# Redesigning a nanobody against a conjugal transfer repressor

The target is a conjugal transfer repressor from Enterobacterales: MTLKAFWPQLFDGDSPRLLATGMREQLFADIETRDLPLSHKQVIKCLKSLTRSDLYLSVMQPGAPRYDIHGESSRQSLKKRRNMPVNV

The starting nanobody, numbered sequentially along its chain, is: QVQLVESGGGLVQTGDSLRLSCAASGRTFDDFLMGWFRQAPGKERELVAAISWSGSFTYYADFAKGRFTISRDNAKNMLYLRMSSLKPEDTAVYYCAATDDIDGGDIFTNPDYWGQGTQVTVSS

In silico complex, binder last:
């Protein structure tokens, strides 16, 4: 899939990860920052294909971790914030 | 912009069935994960059921399994909740909710759009 070629961290092998909310905006920003050869239309098409796939739907559950563009989950992000040194 | 309007609530007796409807207007209905939530007096709003844009994925809270059915009619921009074997503890305001499925939407925790709610009261 085109998304896996540019953002492999959104996948666990061949399995898609649940996406954090606002993923479209993160991908658009990353395209601009890295000057990637992708249009916004291509990204939206790929996201629709991904989030509507049987594989993606099979991992949708309440409380399941969701992953940002960096491959960090909401649980991992919360743990990192809580564990950050305060006096550094 | 999306507007969601619930209907079909009312006063019913224990054991009755009731169908709630939610009319969506504005943007294309087909782009949304949809769900039903409820809020009883003094309690927090809780998920009842959710459905994907095509209807191929559904989720039900434990209290709803076997009694409630979520469905959607994308041609009519309608979401439905059929409730059967109603109990007094099902008494609540029922809300229609929606979120964009392509934007990593999380219908379970933080839907983008909410209706105004419809009251369901189940007498003993």
């Amino acid at each position: 899939m085109t998304l896996k070629a540019f953002w492999p961290q959104l996948f666990d092998g061949d399995s898609p990860r649940l996406l954090a909310t606002g993923m479209r905006e993160q991908l658009f920003a990353d395209i601009e920052t890295r000057d990637l050869p992708l249009s916004h239309k291509q990204v939206i098409k790929c996201l629709k294909s991904l989030t509507r796939s049987d594989l993606y739907l099979s991992v949708m559950q309440p409380g399941a971790p969701r992953y940002d563009i960096h491959g960090e989950s909401s649980r991992q992000s919360l743990k990192k914030r809580r564990n950050m040194p305060v006096n550094v | 912009q999306v507007q969601l309007v619930e209907s079909g609530g009312g006063l019913v007796q224990t054991g009755d069935s009731l169908r709630l409807s939610c009319a969506a207007s504005g943007r294309t209905f087909d782009d949304f994960l949809m769900g039903w939530f409820r809020q009883a007096p003094g309690k927090e709003r809780e998920l009842v059921a959710a459905i994907s844009w095509s209807g191929s994925f559904t989720y039900y809270a434990d209290f709803a399994k076997g009694r409630f059915t979520i469905s959607r009619d994308n041609a009519k921009n309608m979401l439905y909740l059929r409730m059967s074997s109603l109990k007094p503890e099902d008494t609540a305001v029922y809300y229609c909710a929606a979120t964009d499925d392509i934007d990593g939407g999380d219908i379970f925790t933080n839907p983008d759009y909410w209706g105004q709610g419809t009251q369901v009261t189940v007498s003993s």

Every structure and binding outcome here comes from prediction, and none from measurement.

1. The first mutant is Asp31Asn + Tyr59Phe + Ile102Phe + Asp106Val. In the starting nanobody, Asp31 forms salt bridges with target Lys48 and Arg52, and Asp106 with target Arg66. Tyr59 rests on target Pro62, and Ile102 on target Ile44, Leu47 and Lys48. Predicted affinity falls sharply, and no reliable pose emerges. Removing two acids that face basic residues is a plausible cause, though the four replacements cannot be separated.

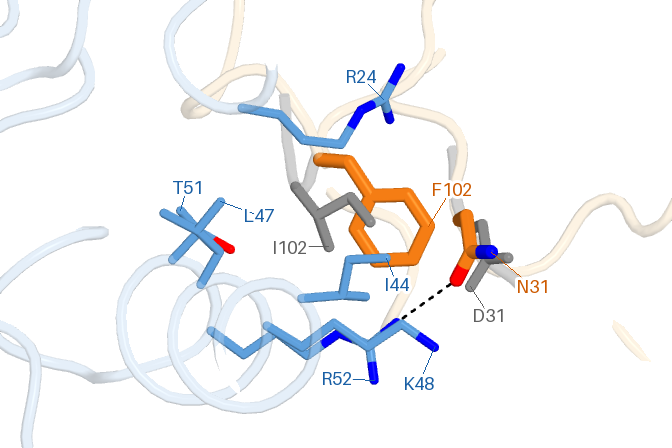
Ile102Phe and Asp31Asn, with old side chains in gray, new ones in orange, and target residues including Ile44, Lys48 and Arg52 in blue. These views use one predicted model apiece and draw its polar contacts as dashes; only those that persist from model to model count as bonds in the text.

2. Asp31Val + Ile102Pro, also made from the start, replaces the CDR1 acid paired with target Lys48 and Arg52 and the CDR3 residue lying on the target's Ile44 to Lys48 helical stretch. The mutant ranks lower. It cannot be placed with confidence, so lost charge pairing and a constrained loop are only possible explanations.

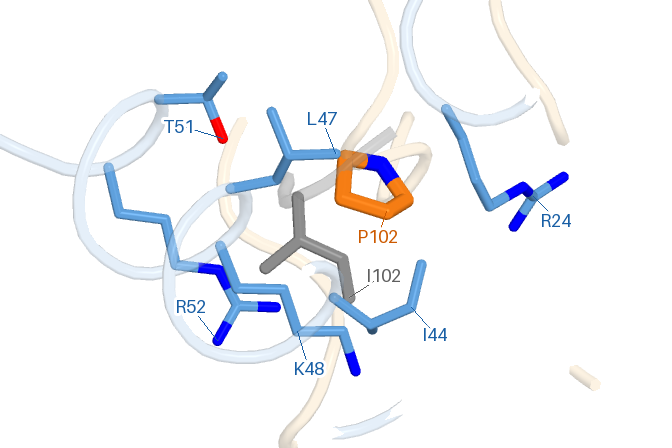
Ile102Pro, with target residues including Ile44, Leu47 and Lys48.

3. Next comes Leu33Tyr + Ser52Gly + Tyr59Phe + Gly104Ser. Leu33 touches target Met60, Ser52 grazes target Leu57, Tyr59 meets target Pro62, and the Gly104 backbone hydrogen-bonds to target Arg66. The modelled interface deteriorates. In a shifted pose, Tyr33 bonds to the backbone of target Thr51, but Ser104 lacks the Arg66 bond, and binder Asp103 loses its bond to the backbone of target Arg24. The disturbance in CDR3 may outweigh the gain in CDR1.

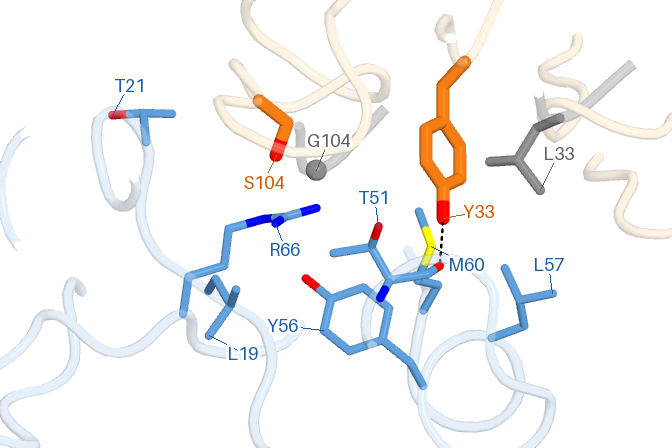
Gly104Ser and Leu33Tyr, with target residues including Thr21, Thr51, Met60 and Arg66.

4. Tyr59Asp + Gly105Ser changes the ring on target Pro62 and a glycine whose backbone bonds to target Arg66. This mutant is far inferior by the score, leaving the starting design as the current lead. There is no trustworthy pose to inspect, but a small charged group is probably a poor substitute for a ring against proline.

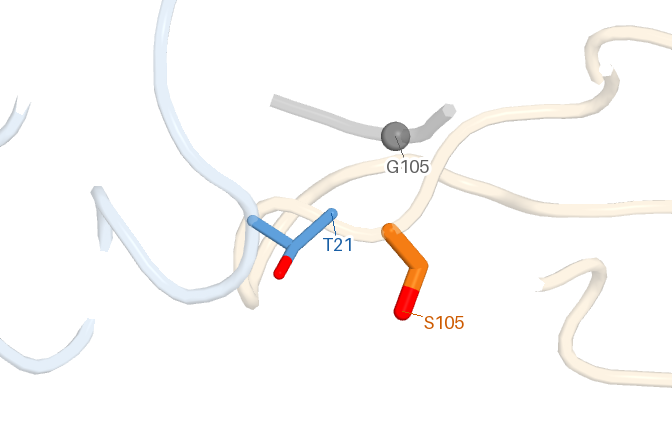
Gly105Ser and target Thr21, with the mutant laid onto the earlier design's pose.

5. Ser56Asn + Tyr59Trp alters CDR2, where Ser56 brushes target Leu57 and Tyr59 sits on target Pro62. Predicted affinity rises, and both replacements enter the current lead. The pose shifts, with Trp59 lying against target Met60 and Gln61 and hydrogen-bonding to the Met60 backbone. Binder Trp53 gains contact with target Leu57, and binder Asp101 pairs with target Arg24. Asn56 finds no steady partner, so the broad indole is the likelier contributor, although it is not tested alone.

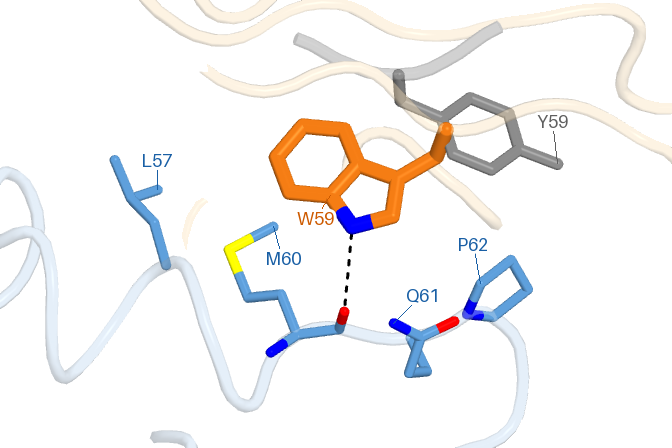
Tyr59Trp, with target Leu57, Met60, Gln61 and Pro62.

6. Ile102Pro + Asn110Pro puts two prolines in CDR3. In the current lead, Ile102 contacts target Arg24, Ile44, Leu47 and Lys48 and bonds through its backbone to target Thr51, while Asn110 just reaches target Arg82. The mutant ranks far lower. Pro102 keeps only the Lys48 contact, Pro110 has no steady partner, and binder Asp103 loses its salt bridge to Arg24. Proline's compact, rigid ring probably cannot follow the target helix as isoleucine does.

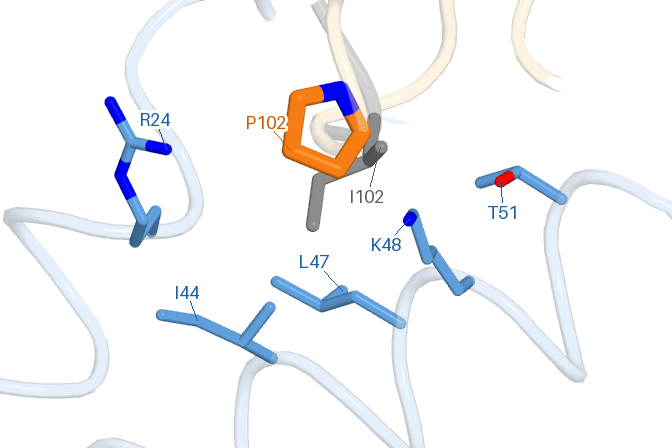
Ile102Pro, with target Arg24, Ile44, Leu47, Lys48 and Thr51.

7. In Trp59Tyr + Asn110Pro, the indole on target Met60 and Gln61 reverts to tyrosine, and the asparagine near target Arg82 becomes proline. Predicted affinity falls steeply, with no dependable pose. Undoing the tryptophan contacts and stiffening CDR3 could both contribute.

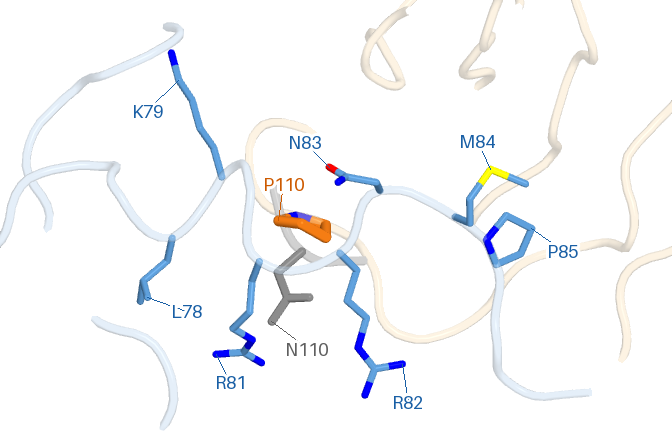
Asn110Pro, with target residues including Arg81, Arg82 and Met84.

8. Asp31Tyr + Phe108Leu exchanges the acid paired with target Lys48 and Arg52 and the ring covering target Met60, Gln61 and Pro62. The result is inferior by the score. Leu108 reaches the same loop in a shifted pose, while Tyr31 leans on Arg52 without the salt bridges. Binder Asp101 also loses its pairing with target Arg24. Weaker charge complementarity or a smaller surface at binder position 108 may be responsible.

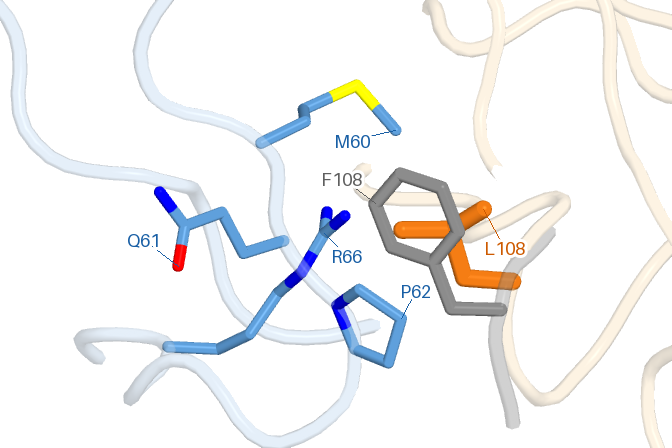
Phe108Leu, with target Met60, Gln61, Pro62 and Arg66.

9. Leu33Trp + Asn110Ile changes two residues in light contact with target Met60 and Arg82, respectively. The modelled interface deteriorates greatly. Both new residues find partners, Trp33 on target Met60 and Ile110 on target Arg81. However, the pose moves, separating binder Trp53 from target Leu57 and binder Phe57 from target Asp54 and Ser58. The local gains seem to come at the expense of CDR2.

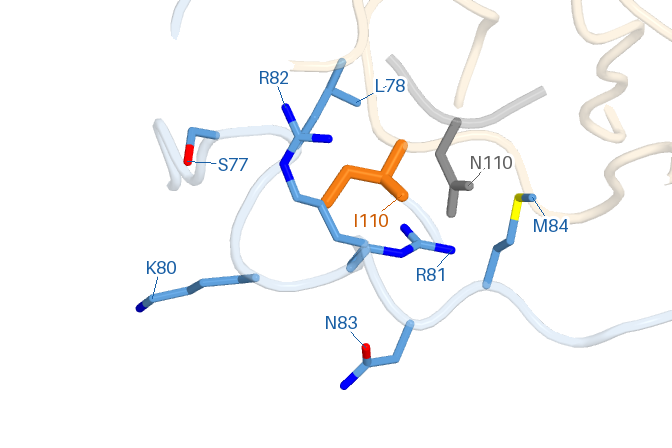
Asn110Ile, with target residues including Leu78, Arg81 and Arg82.

10. This mutant combines Trp53Ser + Trp59Tyr + Ile102Pro + Gly104Leu. Trp53 lies on target Thr51, Arg52 and Leu57, Trp59 on target Met60 and Gln61, and Ile102 on the helix around target Leu47. Gly104 makes only glancing contacts. Predicted affinity falls a long way. No convincing pose is found, perhaps because several large nonpolar contacts are altered at once.

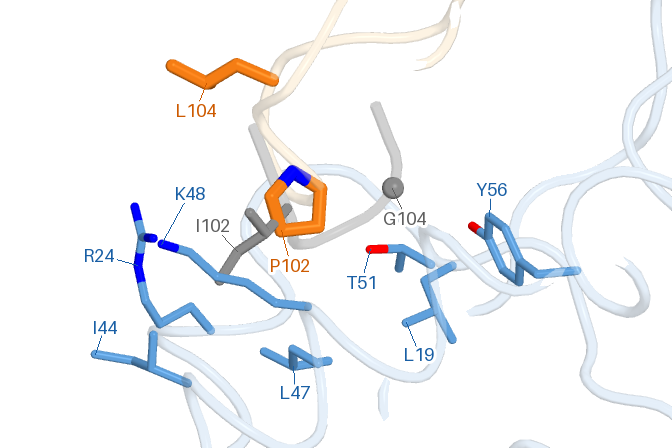
Ile102Pro and Gly104Leu, with target residues including Leu19, Leu47, Thr51 and Tyr56.

11. Phe57Tyr + Asn110Gly adds a hydroxyl to the ring on target Asp54, Leu57 and Ser58, and removes the side chain near target Arg82. The mutant ranks about level with the current lead and is not carried forward. Tyr57 keeps those contacts and hydrogen-bonds to the side chain and backbone of Asp54, while binder Asp101 loses its salt bridge to target Arg24. The new bonds may do little more than replace bonds to water.

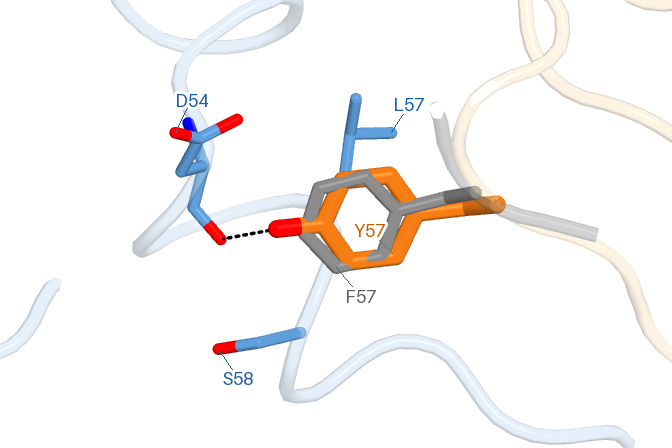
Phe57Tyr, with target Asp54, Leu57 and Ser58.

12. Asp30Tyr + Phe108His replaces an acid skimming target Arg52 and the ring over target Met60, Gln61 and Pro62. The pair ranks lower. Tyr30 settles on Arg52 and His108 keeps the loop contacts, but the pose shifts, breaking the links from binder Asp101 to target Arg24 and from the binder Ile102 backbone to target Thr51. The same losses accompany Phe108Leu, suggesting that phenylalanine helps position CDR3.

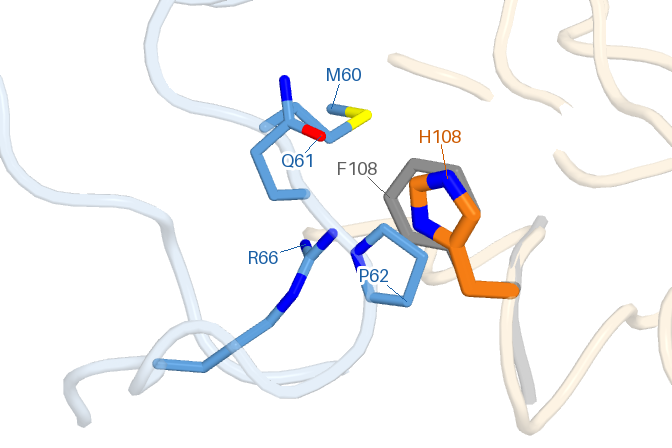
Phe108His, with target Met60, Gln61, Pro62 and Arg66.

13. In Ser54Tyr + Asp103Thr, the outgoing serine has no steady partner. Asp103 bonds to the backbone of target Met23 and Arg24 and pairs with the Arg24 side chain, but also sits near the like charge of target Glu25. The modelled interface improves, making this the current lead. In the new pose, Tyr54 rests on target Arg52 and Thr103 on Arg24. Binder Asn56 bonds to target Asp54, and binder Asp101 switches its salt bridge to target Arg66. An aromatic face against arginine and relief of charge repulsion could both help.

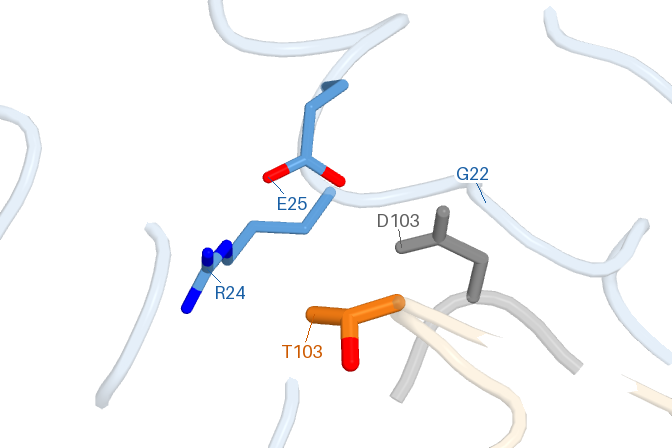
Asp103Thr and target Gly22, Arg24 and Glu25, with the old binder laid onto the new pose.

14. Asp31Tyr + Leu33Phe + Ile102Glu + Gly105Val spans CDR1 and CDR3. Asp31 pairs with target Lys48, while Leu33 and Gly105 graze target Met60 and Thr21, respectively. Ile102 touches target Leu47 and Thr51 and makes backbone bonds to target Gly22, Met23 and Arg24. Predicted affinity rises, and all four replacements join the current lead. As the pose adjusts, Glu102 lies along Leu47 and Lys48 and forms a salt bridge with Arg24. Val105 meets target Leu18, Thr21 and Arg66, Phe33 presses on Met60, and Tyr31 makes only faint contact. Fuller packing and the new charge pair plausibly outweigh the lost one.

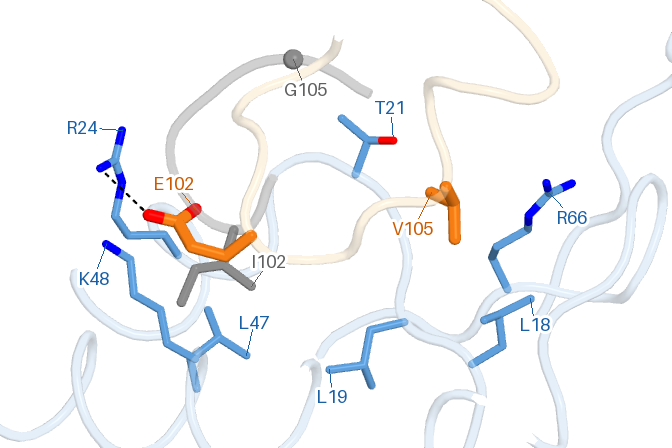
Ile102Glu and Gly105Val, with target residues including Leu18, Thr21, Arg24, Leu47 and Arg66.

15. Trp59Ile + Val105Gln + Asp106Ser + Phe108Glu involves two patches. Trp59 and Phe108 share target Pro62, with Phe108 also on target Met60. Val105 contacts target Leu18, Thr21 and Arg66, and Asp106 hydrogen-bonds to that threonine. The mutant is far inferior by the score, and its placement is uncertain. Losing two rings and putting polar groups at nonpolar contacts is a likely explanation.

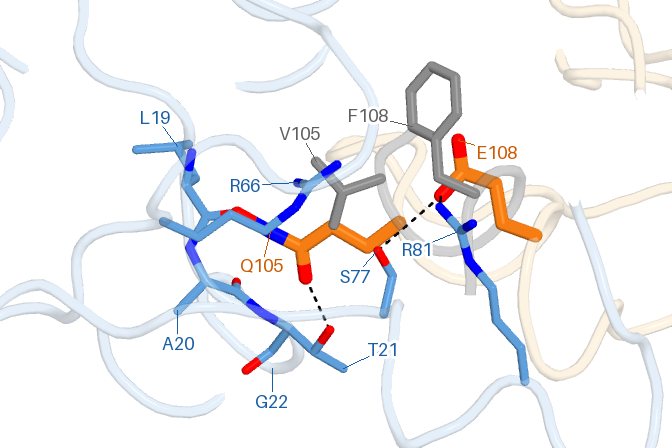
Val105Gln and Phe108Glu, with target residues including Leu19, Thr21, Arg66 and Arg81.

16. Asp30Ser + Trp53Ser replaces an acid at the edge of target Arg52 and the indole lying on target Thr51 and Arg52. Predicted affinity falls sharply, so the current lead stands. Ser30 has no steady contact, Ser53 scarcely reaches Arg52, and binder Asp106 loses its bond to target Thr21, despite a few gains elsewhere. Since Asp30 made little contact, the missing indole is the likelier cause.

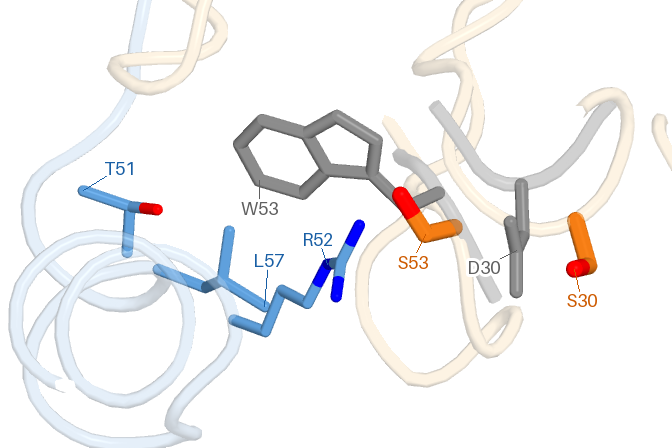
Trp53Ser and Asp30Ser, with target Thr51, Arg52 and Leu57.

The best design overall is mutant 14, which ranks far higher than the start and has a confidently predicted interface. It carries Asp31Tyr + Leu33Phe + Ser54Tyr + Ser56Asn + Tyr59Trp + Ile102Glu + Asp103Thr + Gly105Val.

Its sequence is: QVQLVESGGGLVQTGDSLRLSCAASGRTFDYFFMGWFRQAPGKERELVAAISWYGNFTWYADFAKGRFTISRDNAKNMLYLRMSSLKPEDTAVYYCAATDDETGVDIFTNPDYWGQGTQVTVSS

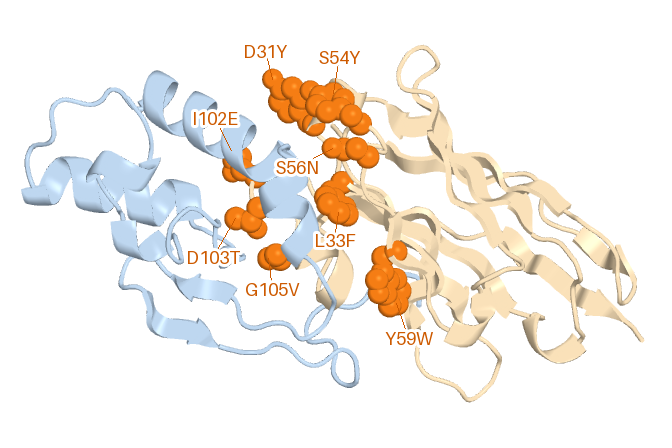
The whole final complex, with the target in pale blue, the binder in pale orange, and side chains that differ from the start as orange spheres.

Against this target, the predictions favor broad aromatic coverage. Binder Trp53 and Tyr54 lie on target Arg52, while binder Phe33, Phe57, Trp59 and Phe108 cover target Leu57, Met60 and Pro62. Tyrosine appears tolerated at binder position 57, and binder Asn56 supplies a polar partner for target Asp54.

In CDR3, they favor an acid that reaches target Arg24, as Glu102 does, beside a neutral residue at 103, where aspartate sat close to target Glu25. A small nonpolar side chain at binder position 105 suits target Leu18 and Thr21, with binder Asp101 and Asp106 hydrogen-bonding to the same target loop.

The changes to avoid in the binder are proline at 102 or 110, serine at 53, nonaromatic residues at 59, and smaller or more polar residues at 108. Added contacts also deserve caution if they pull CDR2 away from the target. Because every mutant combines replacements, these preferences are inferred from patterns across mutants, and none is established for a single position alone.